Editing a nanobody against a phage replisome organizer domain

The target is the phage replisome organizer N-terminal domain-containing protein from Erysipelotrichales.

Target sequence: MAETKRYYWIKLKEDFFQDDAISWIEEQKDGKECCLFYLKLCLKSLRNQGVLVRYIGDSLIPYDEKKLAEITSTRLHIVKKSIKLLSEAGLITVMDTREIQIKEFKNLVDRKLLLKR

Starting nanobody, numbered sequentially along the chain: DVQLVESGGGVVQPGGSLRLSCVASGYIFSFYLMGWYRQAPGKEREKVAHIWTEDNIRYADSAKGRFTISRDESKNTVYLQMNSLRPEDTAAYYCRAKRINSSYPYWGQGTLVTVSS

Here is the predicted structure of the unmutated complex.
């Protein structure tokens, strides 16, 4: 029962941690945790084109801060700080409909078709 | 606001196939969960399939393995490929669009599918 399945991954360029926005976030108190959280958001959004949403019933519902803390194993305080810092750094946008969108997501992602084991 | 126009319905023999199309206007695809529902005479409208992205798709049990939902962002169009059709698939088929974090769906006018000899 072999099936073809798409896998997604993010591209971390060799100078990722030298980027002005990333460096600025790492300089903040708890900044390393904030950067890890950003990477977790990117990975969680891969199948939703960079948008942090989930199905509930017949609807797509944004992850709120508490649910983001749960699915990323990140303290709620850090989630709140991270969303503020990441927005200020231009790495995410919180949309009017409340979902987080990863900015320039298409530049971060690659997609490869792999056989399922 | 959002207008949805279905097409592709018709009369087909059992075991046959049909492809339904839903052309959307007045919205940006990235904001809407798209879906197909159906309603047979005297029955309640029921979910057939939903699609957010190509990797975020849900099917009703009655549709799994026989129907395929897909979307074409360049044409603002959602498709329902229906294979191995059965008489119990006879219904009016409706396209639905629902914005992220909204309880208000938009509906198309419906397209009739009749499966009979």
């Amino acid at each position: 029962m072999a099936e073809t399945k798409r896998y997604y991954w993010i591209k971390l360029k060799e100078d990722f941690f030298q980027d002005d926005a990333i460096s600025w976030i790492e300089e903040q108190k708890d900044g390393k945790e904030c950067c890890l959280f950003y990477l977790k958001l990117c990975l969680k959004s891969l199948r939703n084109q960079g948008v942090l949403v989930r199905y509930i019933g017949d609807s797509l519902i944004p992850y709120d801060e508490k649910k983001l803390a749960e699915i990323t194993s990140t303290r709620l305080h850090i989630v709140k700080k991270s969303i503020k810092l990441l927005s200020e750094a231009g790495l995410i946008t919180v949309m009017d409909t409340r979902e987080i969108q990863i900015k320039e997501f298409k530049n971060l992602v690659d997609r490869k078709l792999l056989l399922k084991r | 606001d959002v207008q949805l126009v279905e097409s592709g319905g018709g009369v087909v023999q059992p075991g046959g196939s049909l492809r339904l199309s839903c052309v959307a206007s007045g919205y940006i695809f990235s904001f809407y969960l798209m879906g197909w529902y159906r309603q047979a005479p005297g029955k309640e409208r029921e979910k057939v399939a939903h699609i957010w992205t190509e990797d975020n798709i849900r099917y009703a049990d009655s549709a799994k393995g026989r129907f395929t939902i897909s979307r074409d962002e360049s044409k603002n169009t959602v498709y329902l490929q229906m294979n191995s059709l059965r008489p119990e698939d006879t219904a009016a088929y409706y396209c639905r669009a629902k914005r992220i974090n909204s309880s208000y769906p938009y509906w198309g006018q419906g397209t009739l599918v009749t499966v009979s000899s």

Every structure here is predicted, and every verdict on binding is computed from those structures rather than measured.

We begin with L33M, W52L and S102I, a mutant that scores far below the starting design, our reference. Originally, L33 in CDR1 rests on target Y55, S59 and L60, and W52 in CDR2 covers target N48, V51, V53 and L60, while S102 only grazes the target. The mutant has no reliable pose, perhaps because leucine cannot fill the ring's place.

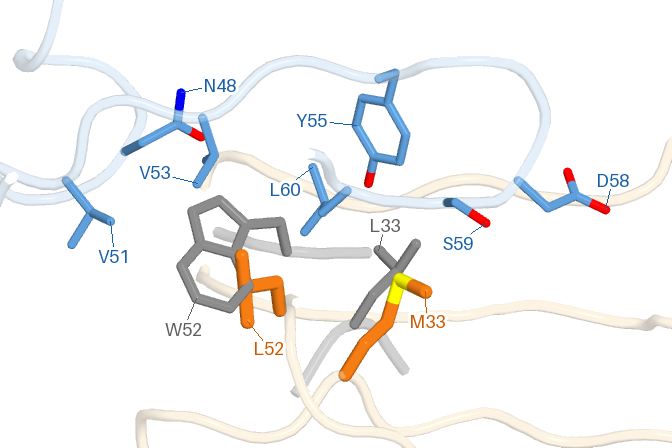
W52L and L33M near target V51, V53, Y55 and L60, with old side chains gray, new ones orange and target residues blue. These views use one predicted model apiece and draw its polar contacts as dashes; the text follows the consensus of the predictions, so the two can differ.

Next, H50N, R58W and N101V together lower predicted affinity. In the reference, CDR2's H50 and R58 touch target D58 and Y55, respectively. N101 in CDR3 hydrogen-bonds to the backbones of target L60 and T97. Valine cannot make side-chain hydrogen bonds, but with three edits and an uncertain pose, the cause stays open.

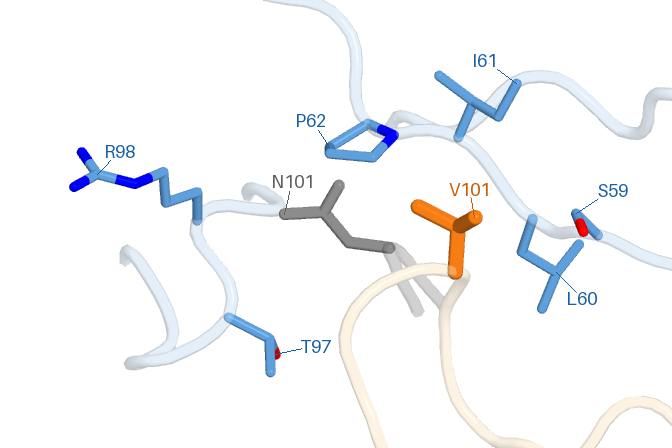
N101V beside target L60, P62 and T97.

The combination L33A, R58Q and N101D is expected to hurt badly. Alanine shortens the side chain facing target L60, and aspartate cannot donate the hydrogen bond N101 likely gives to the target's T97 backbone. No dependable pose emerges.

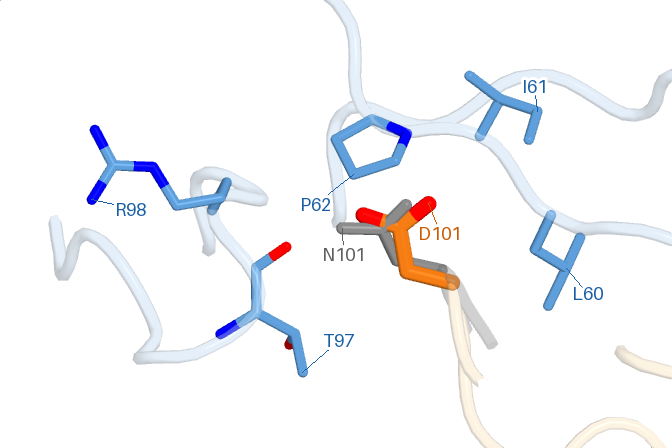
N101D near target L60, P62 and T97.

With W52Q, D55Y and R99A, the mutant greatly underperforms in silico and has no clear placement. The binder's D55 had hydrogen-bonded to target Y8 and formed a salt bridge with target R47, while its R99 lay against target T97. Removing both a hydrophobic ring and a paired charge plausibly costs too much.

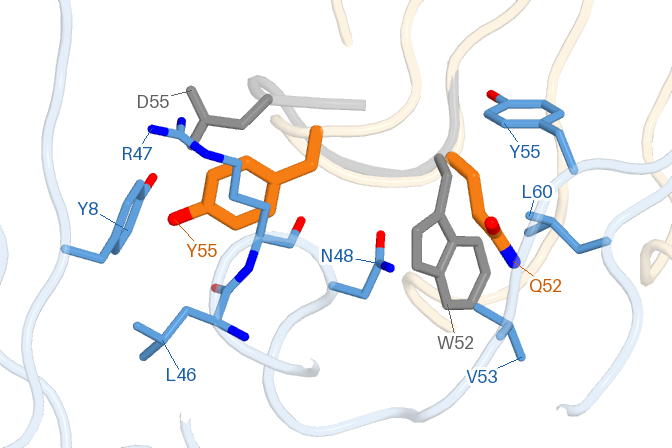
W52Q and D55Y overlaid on the earlier pose, near target Y8, R47, V53 and L60.

Pairing L33R with T53M sharply decreases predicted affinity. The binder's T53 hydrogen-bonds to the backbone of target R47, and methionine lacks its hydroxyl. Arginine would bring charge beside target L60. Either could explain why the pose becomes uncertain.

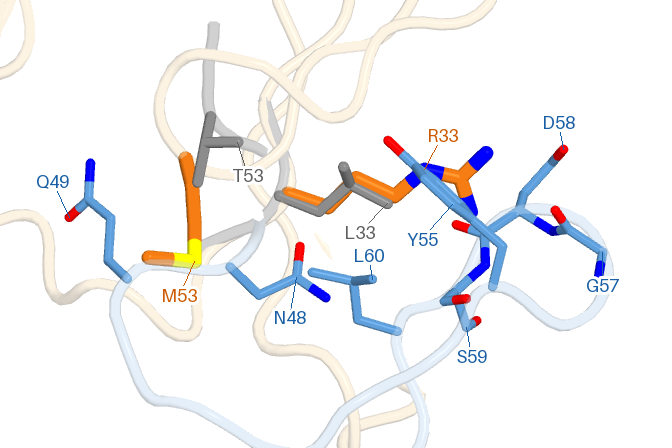
L33R and T53M overlaid on the earlier pose, near target Q49, Y55 and L60.

L33F with R99S scores far below the reference. Phenylalanine stays hydrophobic but might crowd target Y55 and L60, while serine may not reach target T97. Without a trustworthy pose, we cannot separate the two.

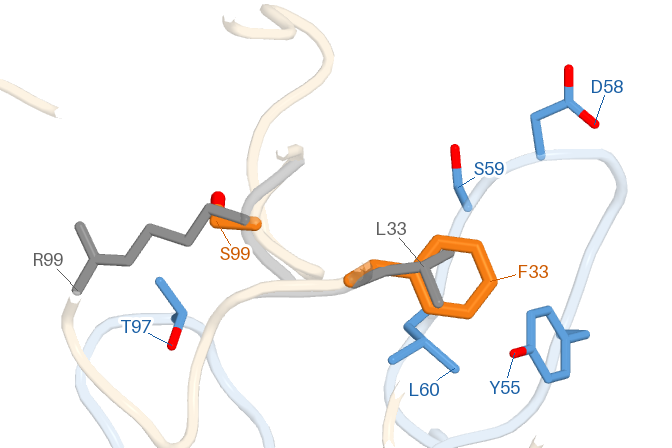
L33F and R99S overlaid on the earlier pose, near target Y55, L60 and T97.

Now take N56K in CDR2, which is expected to help. Asparagine hydrogen-bonded to target N48 and Y55, whereas lysine only leans on Y55. Elsewhere, binder F31 gains contact with target Q101, L33 with target D58, and W52 with target Y55. The local contacts do not explain the gain, though the interface may settle better overall. This mutant becomes the reference.

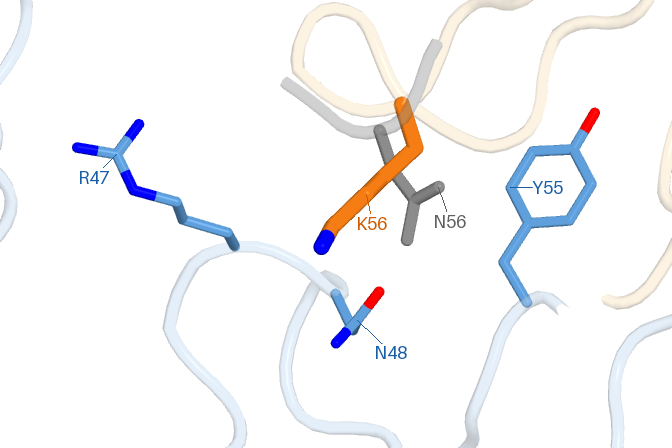
N56K beside target R47, N48 and Y55.

R99Q on its own is expected to hurt considerably. In the new reference, this CDR3 arginine hydrogen-bonds to target T97 and forms a salt bridge with target E99. Neutral glutamine cannot keep that bridge, and the pose becomes unreliable, suggesting that positive charge matters in this region.

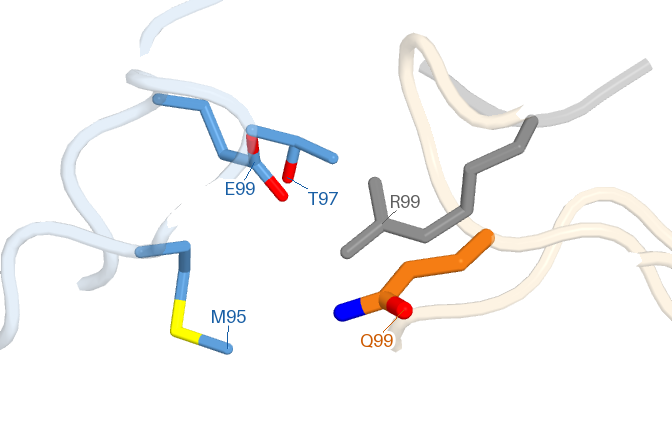
R99Q near target M95, T97 and E99.

L33Y and R58K together underperform by a wide margin in silico. Tyrosine adds bulk where leucine fits against target Y55, D58, S59 and L60. Lysine keeps the charge but may miss arginine's hydrogen bonds to the backbones of target Y55 and G57. No convincing pose is found.

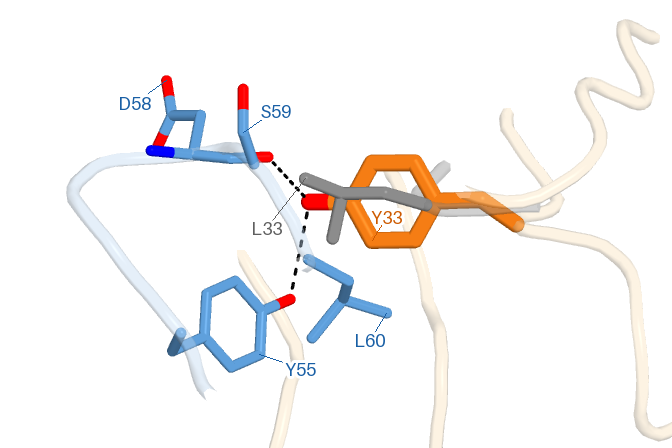
L33Y beside target Y55, D58, S59 and L60.

With E54D in CDR2, predicted affinity falls steeply. The reference's glutamate forms salt bridges with target R6 and R111. Aspartate has the same charge but is one carbon shorter, so the loss of a clear pose suggests that reach or geometry matters too.

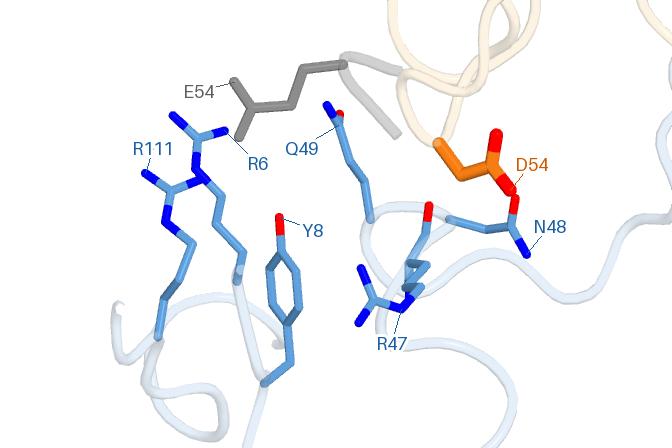
E54D overlaid on the earlier pose, near target R6 and R111.

W52T scores far below the reference. Tryptophan here hydrogen-bonds to target N48 and spreads over V51, V53, Y55 and L60. The mutant cannot be placed reliably, probably because threonine is too small to cover this largely hydrophobic patch.

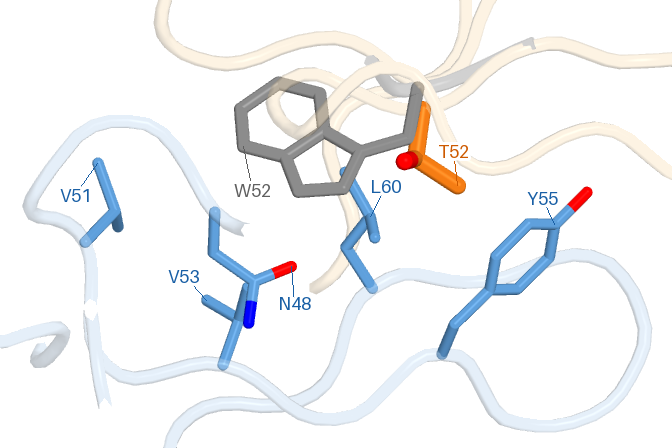
W52T overlaid on the earlier pose, near target N48, V51, V53 and L60.

The mutant carrying F31S, T53L and E54Q is expected to bind much more weakly. It gives up the ring touching target Q101, the hydroxyl near the target's R47 backbone, and the charge paired with target R6 and R111. Any of these could account for its uncertain pose.

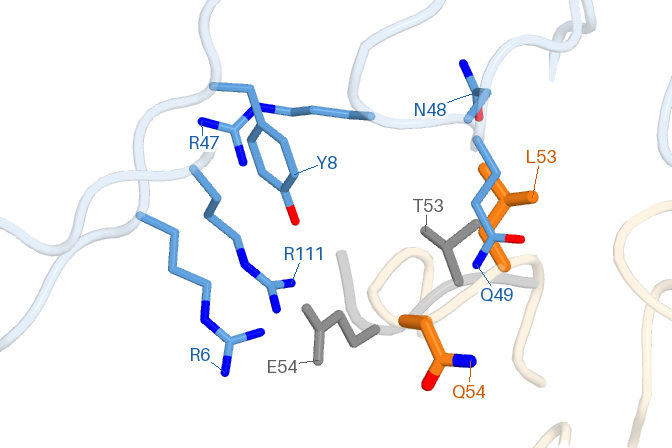
T53L and E54Q overlaid on the earlier pose, near target R6, R47, Q49 and R111.

Combining L33Y, R99W and N101S strongly decreases predicted affinity, again without a dependable pose. Tyrosine may crowd target L60, tryptophan cannot form a salt bridge with target E99, and serine may fall short of the target's T97 backbone.

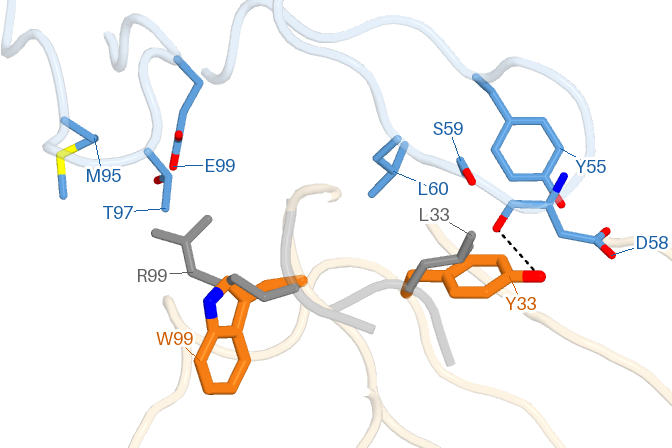
L33Y and R99W near target Y55, L60, T97 and E99.

I100K with N101D underperforms heavily in silico. The reference's I100 in CDR3 nestles against target V53, L60, P62 and E99, with N101 bonded to the target backbone next door. Two new charges probably suit this mostly nonpolar spot poorly, and the placement becomes doubtful.

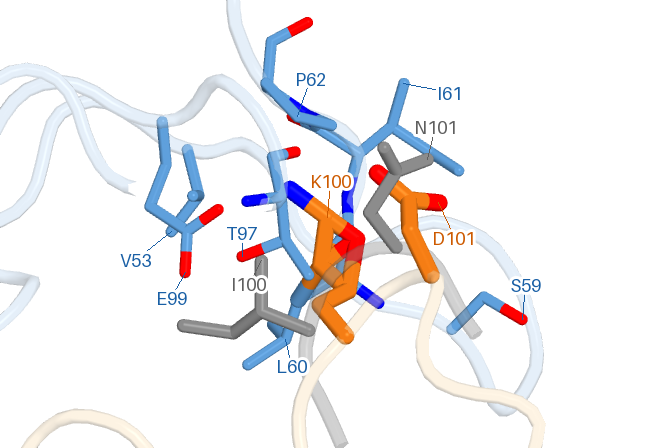
I100K and N101D near target V53, L60, P62 and T97.

Then come F31R, W52F and R99Q, and predicted affinity increases. Where F31 touched target Q101, R31 lies against target M95, hydrogen-bonds to T97 and forms salt bridges with D96 and E99. F52 still covers target V51, V53 and L60, without tryptophan's hydrogen bond to N48. Q99 simply rests on target T97, and binder E54 loses its bridge to target R6.

Recall that R99Q alone was costly. R31 plausibly takes over the job of pairing with target E99, although no mutant isolates its contribution. All three edits enter the reference.

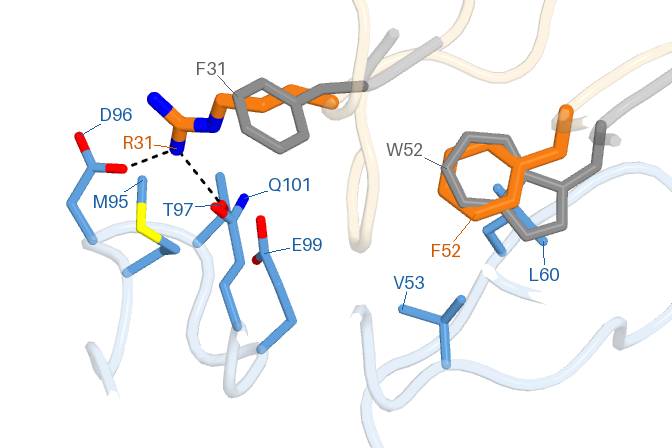
W52F and F31R near target V53, L60, M95, D96, T97 and E99.

I51R in CDR2 is expected to hurt substantially. Isoleucine only brushes target Y55, arginine makes no consistent target contact, and the binder adopts a different pose. The contacts explain little. This position usually points into a nanobody's core, so a charge may disturb the loop's support.

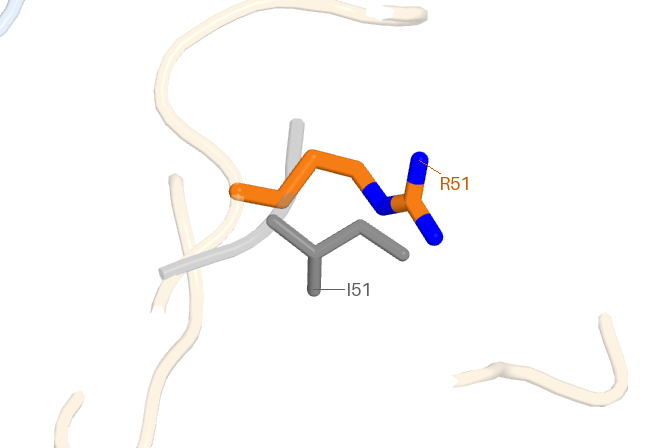
I51R, with the old binder overlaid on the new pose and no target residue close enough to draw.

R58I with K98L scores above the reference. Isoleucine keeps arginine's contact with target Y55, and leucine in CDR3 trades lysine's hydrogen bond to target S59 for packing against it. Binder K47 and H50 gain hydrogen bonds to target Y55, while binder Y37 loses its bond to target D58 and K56 loses packing on target R47 and N48. Burying less charge may help, but neither edit is tested alone. Both are kept.

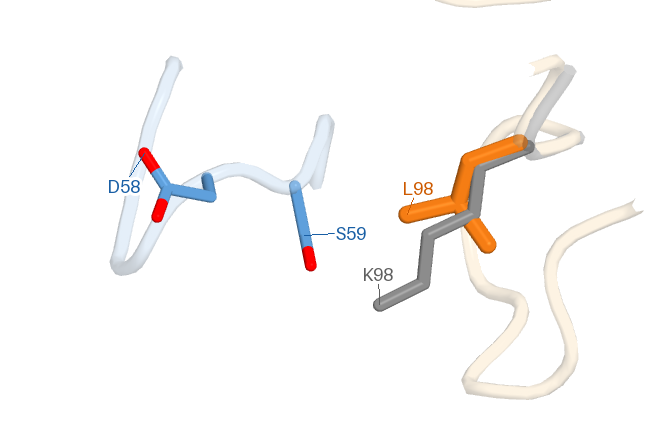
K98L beside target D58 and S59.

This mutant is the best overall. It carries F31R, W52F, N56K, R58I, K98L and R99Q, has a confidently predicted interface, and scores far above the starting design.

Final sequence: DVQLVESGGGVVQPGGSLRLSCVASGYIFSRYLMGWYRQAPGKEREKVAHIFTEDKIIYADSAKGRFTISRDESKNTVYLQMNSLRPEDTAAYYCRALQINSSYPYWGQGTLVTVSS

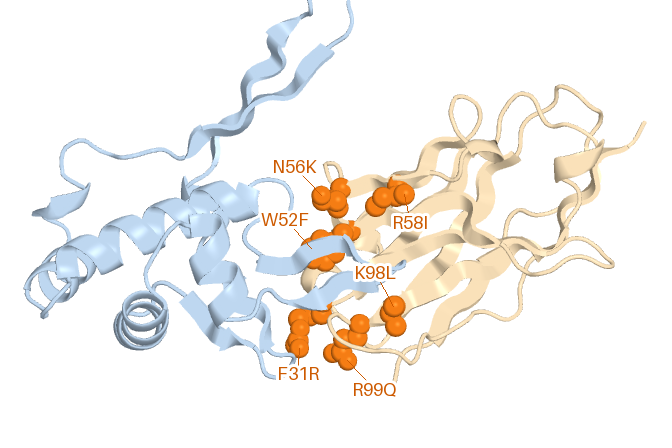
The whole final complex, with the target pale blue, the binder pale orange and side chains that differ from the start as orange spheres.

So what does this target want? The predictions favor hydrophobic cover for its V51, V53, Y55, L60 and P62, supplied by an aromatic ring at binder position 52, leucine at 33 and isoleucine at 100. They also favor an arginine within reach of target E99, from binder position 99 or 31. Lysine is preferred over asparagine at 56, and nonpolar side chains at 58 and 98 do well together.

The best model retains acidic E54 and D55, with D55 now pairing with target R6 and R111 and E54 hydrogen-bonding to target Q49. Binder T53 and N101 hold the target backbone, while binder K47 and R96 engage target D58.

The predictions argue against a small side chain at binder position 52, shortening E54, arginine at 51, and removing R99 with no replacement charge nearby. Edits at 33, 53, 55, 100 and 101 also fare poorly, but only ever appear in combinations, so the case for preserving each is less certain.